# Shaping a nanobody against a Rhodanobacteraceae hydrolase

The starting design is a 118-residue nanobody aimed at a Rhodanobacteraceae hydrolase, possibly a single domain of the enzyme.

Target: MLFRAIGLVGTPYRYGGNTPGGGFDCSGLVDYVYRTEAGVALPRTAQEIGALDAPRIRRDDLAPGDLVFFRGRGRRITHVGIYVGEGRFVHAPDTGGTVRLDELDGPYWRQHFLYGKRVLD

Starting nanobody: QVQLVESGGGLVQAGGSLRLSCVVSGSISDNSVFGWYRQAPGKQRELVAAIIGKSLTEYVDSVKGRFTISKDNAKKTVYLQMNSLKPEDTADYFCNLLTTGRGGGQVWGQGTQVTVSS

Predicted starting complex, target first:
Amino acid sequence: MLFRAIGLVGTPYRYGGNTPGGGFDCSGLVDYVYRTEAGVALPRTAQEIGALDAPRIRRDDLAPGDLVFFRGRGRRITHVGIYVGEGRFVHAPDTGGTVRLDELDGPYWRQHFLYGKRVLD
Amino acid sequence: QVQLVESGGGLVQAGGSLRLSCVVSGSISDNSVFGWYRQAPGKQRELVAAIIGKSLTEYVDSVKGRFTISKDNAKKTVYLQMNSLKPEDTADYFCNLLTTGRGGGQVWGQGTQVTVSS
């Protein structure tokens, strides 16, 4: 799980993308990693993934492999990433960027964090 | 500005051991993510081992139980201990640092060649 996510750092962001060769958007990255490493199919969007019937995880209880969800200016989920431990997550941020590592304690991510989700048992 | 310099590669017979070193210049955080990648001739570069923060480690299945990634913060050095080497481990080995934030990405070393003879 984590190994695959870390190995994809540097892959270009692409709206609607869900493959290493075609690039990734935020939910496309998560879907690819979960499908290829755990055989788990996830819904298409960050909102749908966040709504799955699976445990919500508090920031302090995150474990590597957990999903992390963020809002924009409103209350809706707009972004998802994969927690990799020690306050870090891997995600495909937006157009013009690449899959990268970010910190939950970063000013933007701290303010916009909603919850984690543990989809894998 | 961070630079990575690998050493310790060479020619070794199958079953042998090598220890790769990656000396890190510049400032690094304790929360840095380091990896060792390898690239065999005609193949794509692949992640072999990663160390996340203080002590969380991950390995590709083909090296589990044989390779150990570690770091020494005092020496600013990341190691890859490679035991029970096989001819399929022959590759250029690269040290890598994952940086965070909008300008984040990867910092690469120049690589060190490992050749395992049968």

Every structure and outcome here comes from computer prediction, with nothing measured at the bench. Numbering is sequential along each chain, not by an antibody scheme.

The binder's framework residues Leu47 and Val60 and CDR2 residues Ile52 and Glu58 cover a target helix bearing Leu2, Phe3 and Ile6. In CDR3, Leu98 and Gln106 meet the target's loop residue Val9. Binder Val33 and Thr100 rest on the target's strand residue Leu101, while the backbones of binder Asn31, Lys54 and Gly101 form hydrogen bonds.

All replacements are in the binder, and each candidate is compared with its parent, the best design so far.

## Candidate 1

What do Gly53→Asp in CDR2 and Thr100→Asn and Arg102→Val in CDR3 do together?

Result: The candidate ranks level with the parent. Asp53 brings its negative charge near target Glu86, which loses its hydrogen bond to binder Lys54. Asn100 gives up threonine's contacts with target Leu101 and Glu103, and binder position 102 has no lasting contact either way. These losses carry no evident cost.

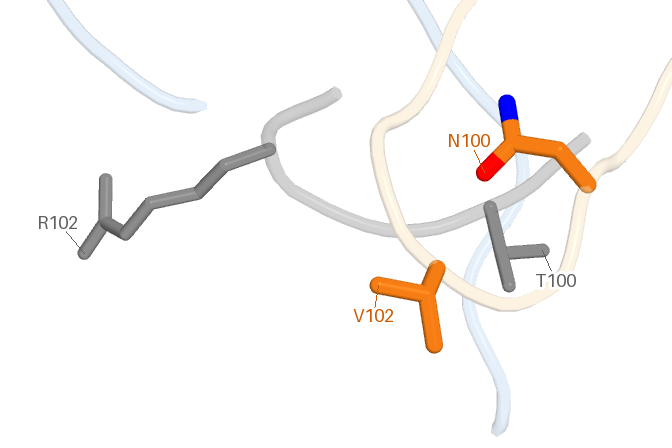
Thr100→Asn and Arg102→Val are overlaid in the new pose, old side chains gray and new ones orange, with no target residue (blue in later close-ups) near enough to draw. Here and below, any dashes link polar atoms that lie close in one sampled model; the text counts only contacts that most of the models share.

## Candidate 2

How do Glu58→Asp and Gly101→Asn fare?

Result: The calculation has no preference. The shorter acid trades target Leu2 for Phe3. Asn101 loses glycine's backbone hydrogen bonds to target Leu101 and Asp102, suggesting that these are dispensable.

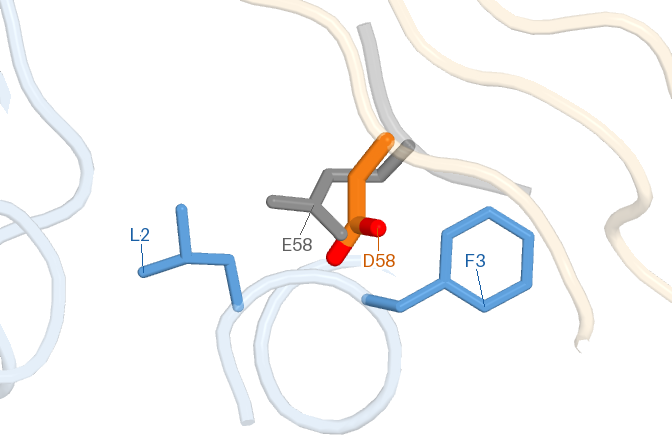
Glu58→Asp is shown with target Leu2 and Phe3.

## Candidate 3

What follows from Gln106→Ile in CDR3?

Result: The candidate scores below the parent. Glutamine lies against target Val9, but with isoleucine no reliable pose emerges. A nonpolar side chain might seem a natural partner for valine, and the contacts leave the decline unexplained.

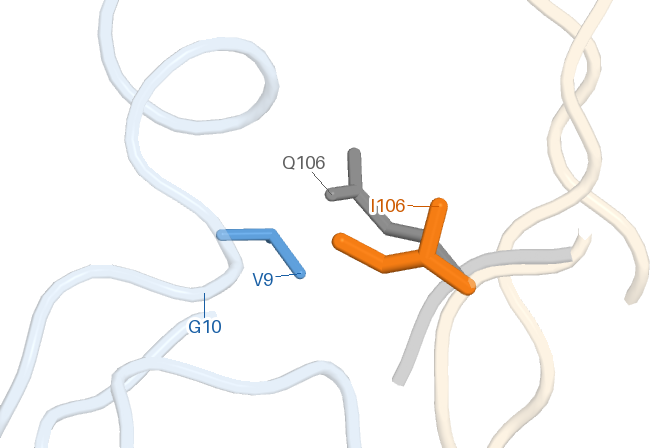
Gln106→Ile is shown with target Val9 and Gly10.

## Candidate 4

What does Leu98→Arg do in CDR3?

Result: Binding is predicted to be weaker. Leucine's contact with target Val9 gives way to an uncertain pose. A long, charged side chain probably suits this nonpolar patch poorly.

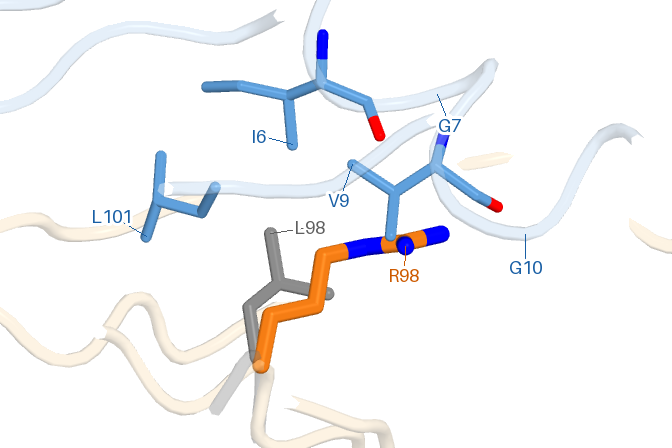
Leu98→Arg is laid onto the parent's pose beside target Ile6, Val9 and Leu101.

## Candidate 5

Does Ile28→Val in CDR1 matter?

Result: The ranking is essentially unchanged. Neither side chain keeps hold of the target, and contacts gained elsewhere, including binder Leu47 against target Gly7, bring no advantage.

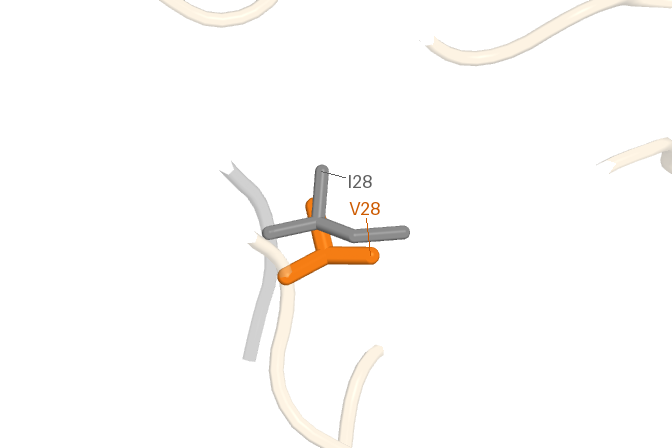
Ile28→Val is shown with no target residue near enough to draw.

## Candidate 6

What comes of combining Tyr59→Phe, Leu98→Pro and Gly101→Leu?

Result: The calculation disfavors the set. The parent's Tyr59 only grazes target Phe3, whereas its Leu98 and Gly101 make closer contacts, and the candidate has no dependable pose. Proline could distort CDR3 beside target Val9, but no replacement can be singled out.

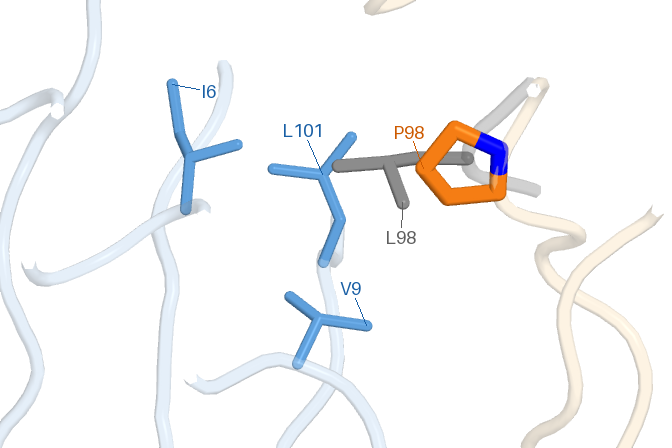
Leu98→Pro is laid onto the parent's pose beside target Ile6, Val9 and Leu101.

## Candidate 7

How does Glu58→Arg fare alongside Gly101→Asn?

Result: The pair ranks lower, and its pose is uncertain. Since Asn101 is tolerated in candidate 2, Arg58 is the likelier cause. Glutamate touches target Leu2 near the start of the helix, where a large positive side chain may be unwelcome.

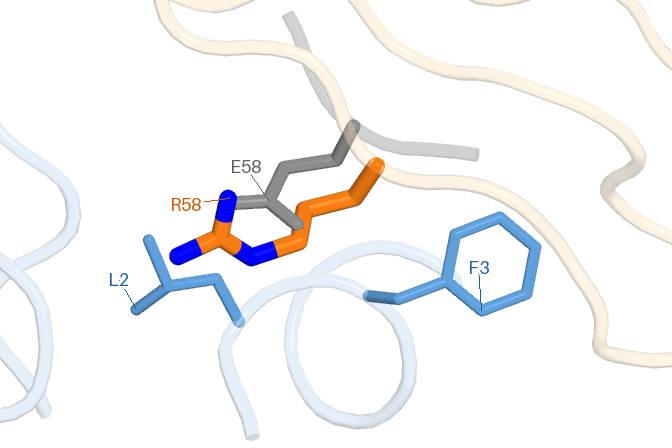
Glu58→Arg is shown with target Leu2 and Phe3.

## Candidate 8

What is the effect of Lys54→Asn in CDR2?

Result: The candidate ties with the parent. Lysine's backbone hydrogen bond to target Glu86 fades to a glancing contact, so neither that bond nor the positive charge appears essential.

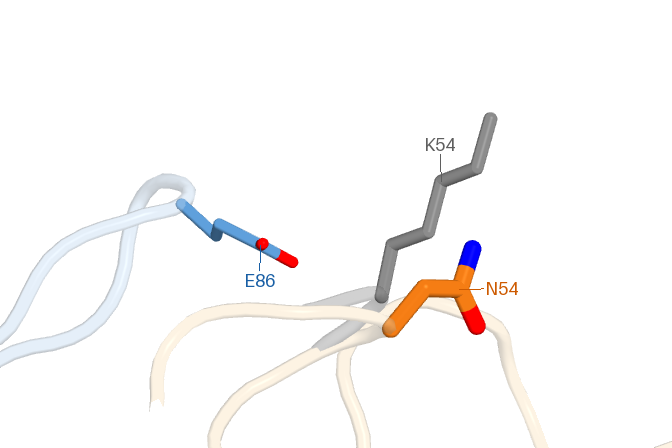
Lys54→Asn is shown with target Glu86.

## Candidate 9

What happens with Val33→Pro, Tyr59→Phe and Leu98→Ile?

Result: The set is favored by the calculation and becomes the parent. The binder shifts, so that Pro33 and Ile98 both reach target Phe3 and Ile6 while keeping their respective partners, Leu101 and Val9. Binder Tyr37 and Ala50 also meet Phe3, while Phe59 has no stable contact. Fuller coverage of the nonpolar helix may explain the gain, though the replacements are not tested separately.

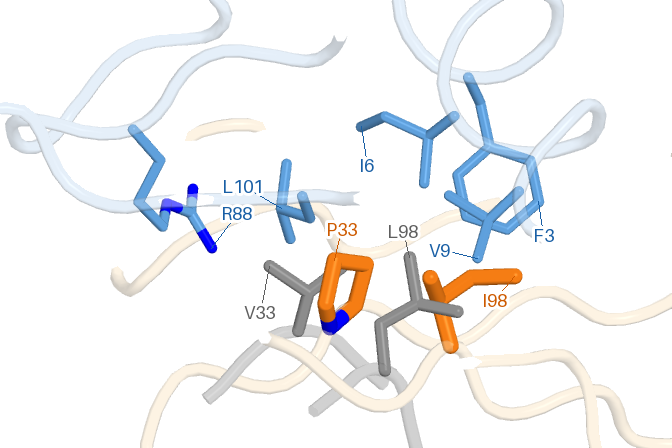
Leu98→Ile and Val33→Pro are shown with target Phe3, Ile6, Val9, Arg88 and Leu101.

## Candidate 10

What does Arg102→Tyr change in CDR3?

Result: The calculation rates the two alike. Arginine sits near the like charge of target Arg100, while tyrosine only brushes that residue and target Trp109. Any repulsion relieved is apparently minor.

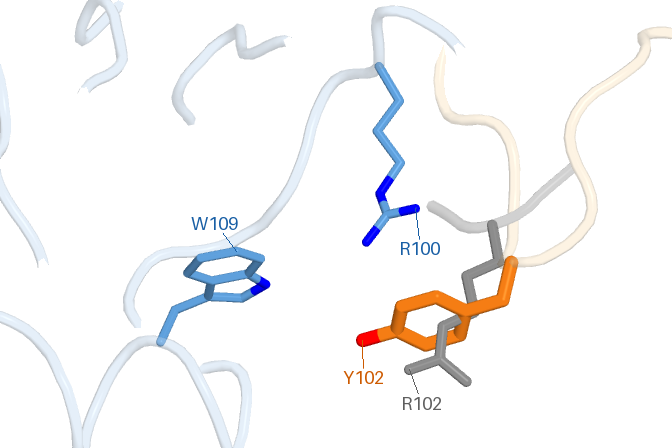
Arg102→Tyr is shown with target Arg100 and Trp109.

## Candidate 11

How do Ala50→Phe and Glu58→Ser act together in CDR2?

Result: The candidate ranks alongside the parent. Phe50 extends alanine's contact with target Phe3 to Leu2 and Ile6, but Ser58 drops the hydrogen bonds that glutamate makes in this parent to the backbone of Leu2 and Phe3. The pose moves and binder Pro33 leaves the helix, so gains and losses may cancel.

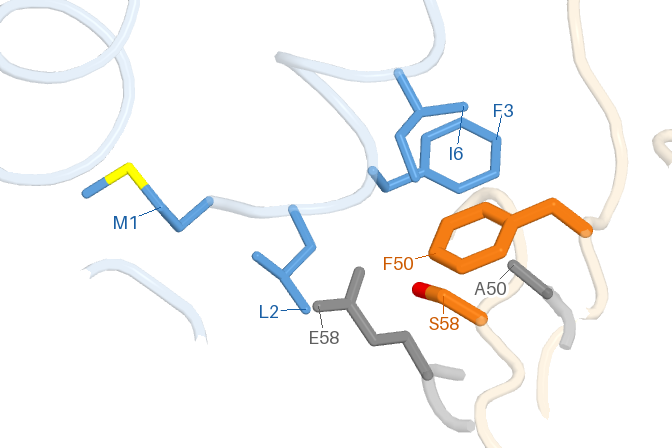
Glu58→Ser and Ala50→Phe are shown with target Met1, Leu2, Phe3 and Ile6.

## Candidate 12

Does Gly104→Ile in CDR3 make a difference?

Result: Predicted binding stays about the same. Glycine skims target Val9, and isoleucine finds no lasting partner for its added bulk.

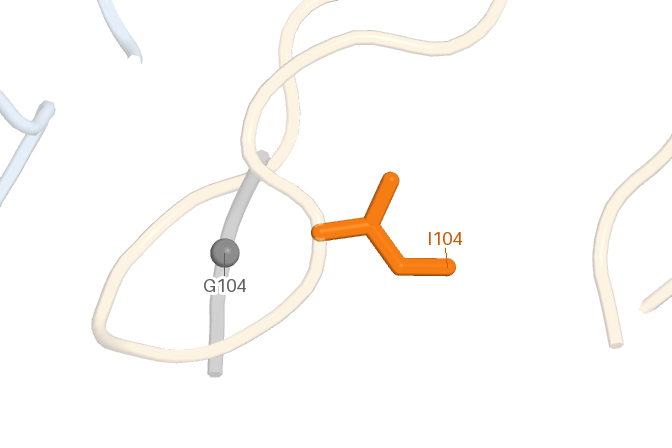
Gly104→Ile is overlaid in the new pose, with no target residue near enough to draw.

## Candidate 13

What follows from Asn31→Lys in CDR1 with Glu58→Gly in CDR2?

Result: The pair scores far above the parent and is carried forward. Lys31 keeps the backbone hydrogen bond to target Arg88, lies against that residue and forms a salt bridge with target Glu103. Gly58 gives up glutamate's hydrogen bonds to the helix, and the binder resettles with its Leu47 on target Ile6 and Gly7. Charge pairing and extra room could both contribute.

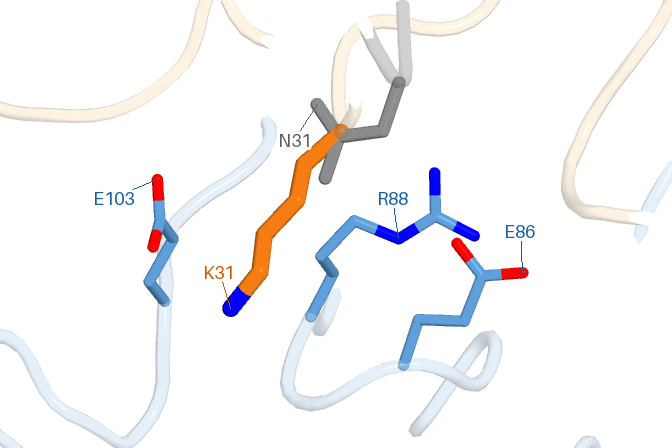
Asn31→Lys is shown with target Glu86, Arg88 and Glu103.

## Candidate 14

How does Pro33→Ile fare in CDR1?

Result: The candidate is predicted to bind more tightly and takes over as parent. Isoleucine retains proline's contacts with target Ile6 and Leu101 and adds Arg88, plausibly filling the space between helix and strands more fully. Binder Lys31 loses its salt bridge but still touches target Glu103, and now hydrogen-bonds to the backbone of target Glu86.

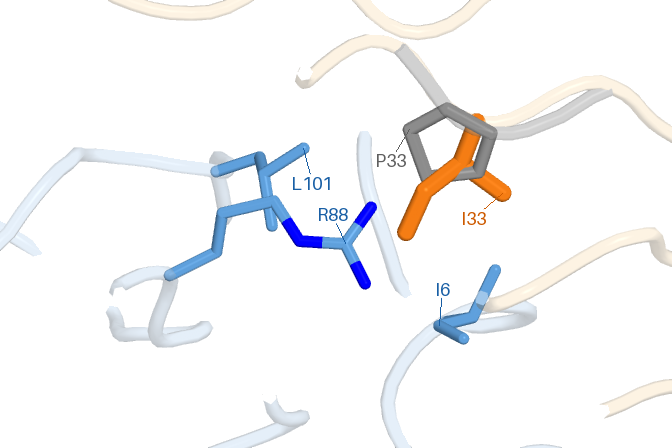
Pro33→Ile is shown with target Ile6, Arg88 and Leu101.

## Candidate 15

What do Gly58→Leu, Phe59→Tyr and Ile98→Leu do together?

Result: The candidate ranks far lower. Leu58 presses on target Leu2 and Phe3, Tyr59 stays marginal, and Leu98 keeps target Val9 but loses Leu101. Binder Ala50 parts from Phe3, and binder Ile52 loses Leu2 and its backbone hydrogen bond to target Arg88. Crowding at 58 and a poorer fit at 98 are both possible causes.

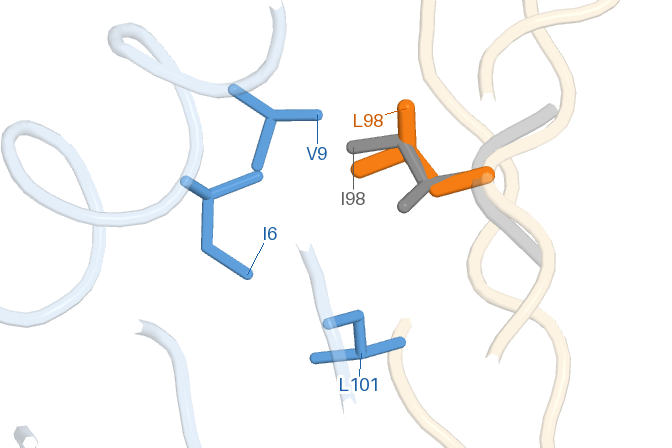
Ile98→Leu is shown with target Ile6, Val9 and Leu101.

## Candidate 16

What comes of Ile33→Phe, Phe59→Leu and Gly101→His?

Result: The calculation strongly disfavors the combination. Phe33 keeps isoleucine's partners and adds target Val84, Leu59 remains peripheral, and His101 loses glycine's faint touch on target Leu101 and Asp102. The ring at 33 may be too bulky, but the contacts do not settle the cause.

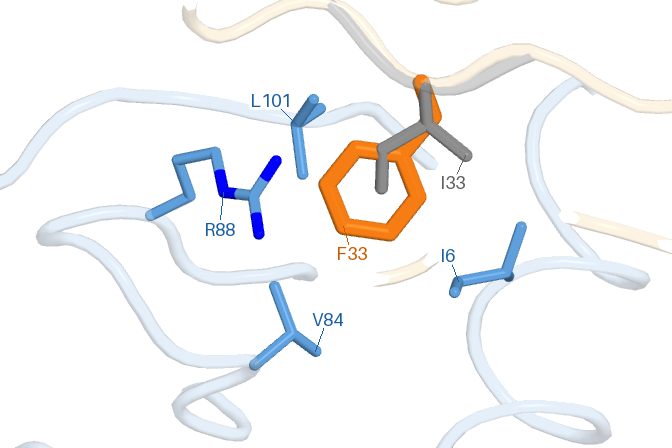
Ile33→Phe is shown with target Ile6, Val84, Arg88 and Leu101.

## Candidate 17

What does Ile98→Phe do alone?

Result: Predicted binding is much weaker. The ring adds target Ile6 to Val9 and Leu101, but binder Ile33 loses Ile6, and binder Lys31 loses both its hydrogen bond to target Glu86 and its contact with Glu103. The larger side chain seems to gain contact at its neighbors' expense.

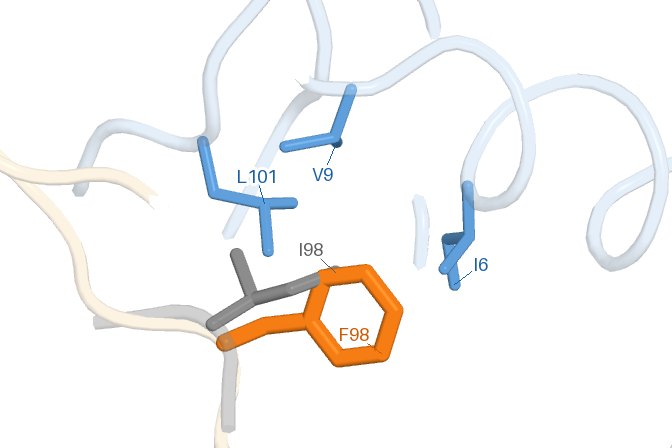
Ile98→Phe is shown with target Ile6, Val9 and Leu101.

## What this target wants

Candidate 14 is the best design, ranking far above the start with a confidently predicted interface. It carries Asn31→Lys, Val33→Ile, Glu58→Gly, Tyr59→Phe and Leu98→Ile.

Final nanobody: QVQLVESGGGLVQAGGSLRLSCVVSGSISDKSIFGWYRQAPGKQRELVAAIIGKSLTGFVDSVKGRFTISKDNAKKTVYLQMNSLKPEDTADYFCNLITTGRGGGQVWGQGTQVTVSS

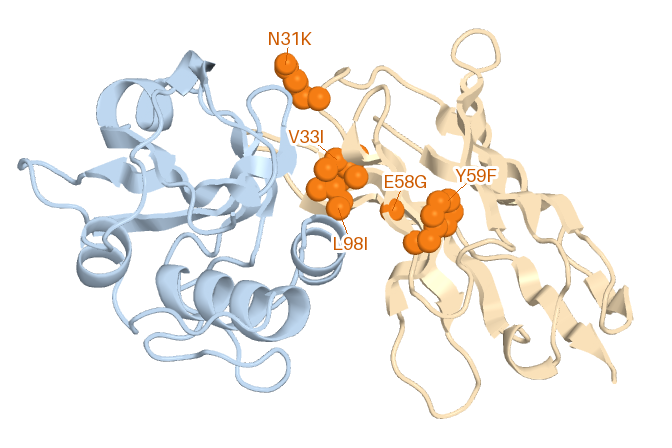
The final complex shows the target in pale blue and the binder in pale orange, with side chains changed from the start as orange spheres.

The predictions favor medium-sized, branched nonpolar side chains at the center: binder Ile33 against target Ile6, Arg88 and Leu101, and binder Ile98 against target Val9 and Leu101. Binder Leu47, Ala50, Ile52 and Val60 cover the target's nonpolar helix, and binder Gln106 is worth keeping beside Val9.

At the polar edge, they favor binder Lys31 near target Glu86, Arg88 and Glu103, paired with glycine at binder position 58, although the two are only introduced together. Binder positions 28, 54, 102 and 104 appear indifferent to the replacements tried.

The predictions argue against arginine or phenylalanine at binder position 98 and isoleucine at 106. Less certainly, because other replacements accompany them, they discourage proline at 98, phenylalanine at 33, and arginine or leucine at 58. Extra contacts seem to help here only when the surrounding interface can accommodate them.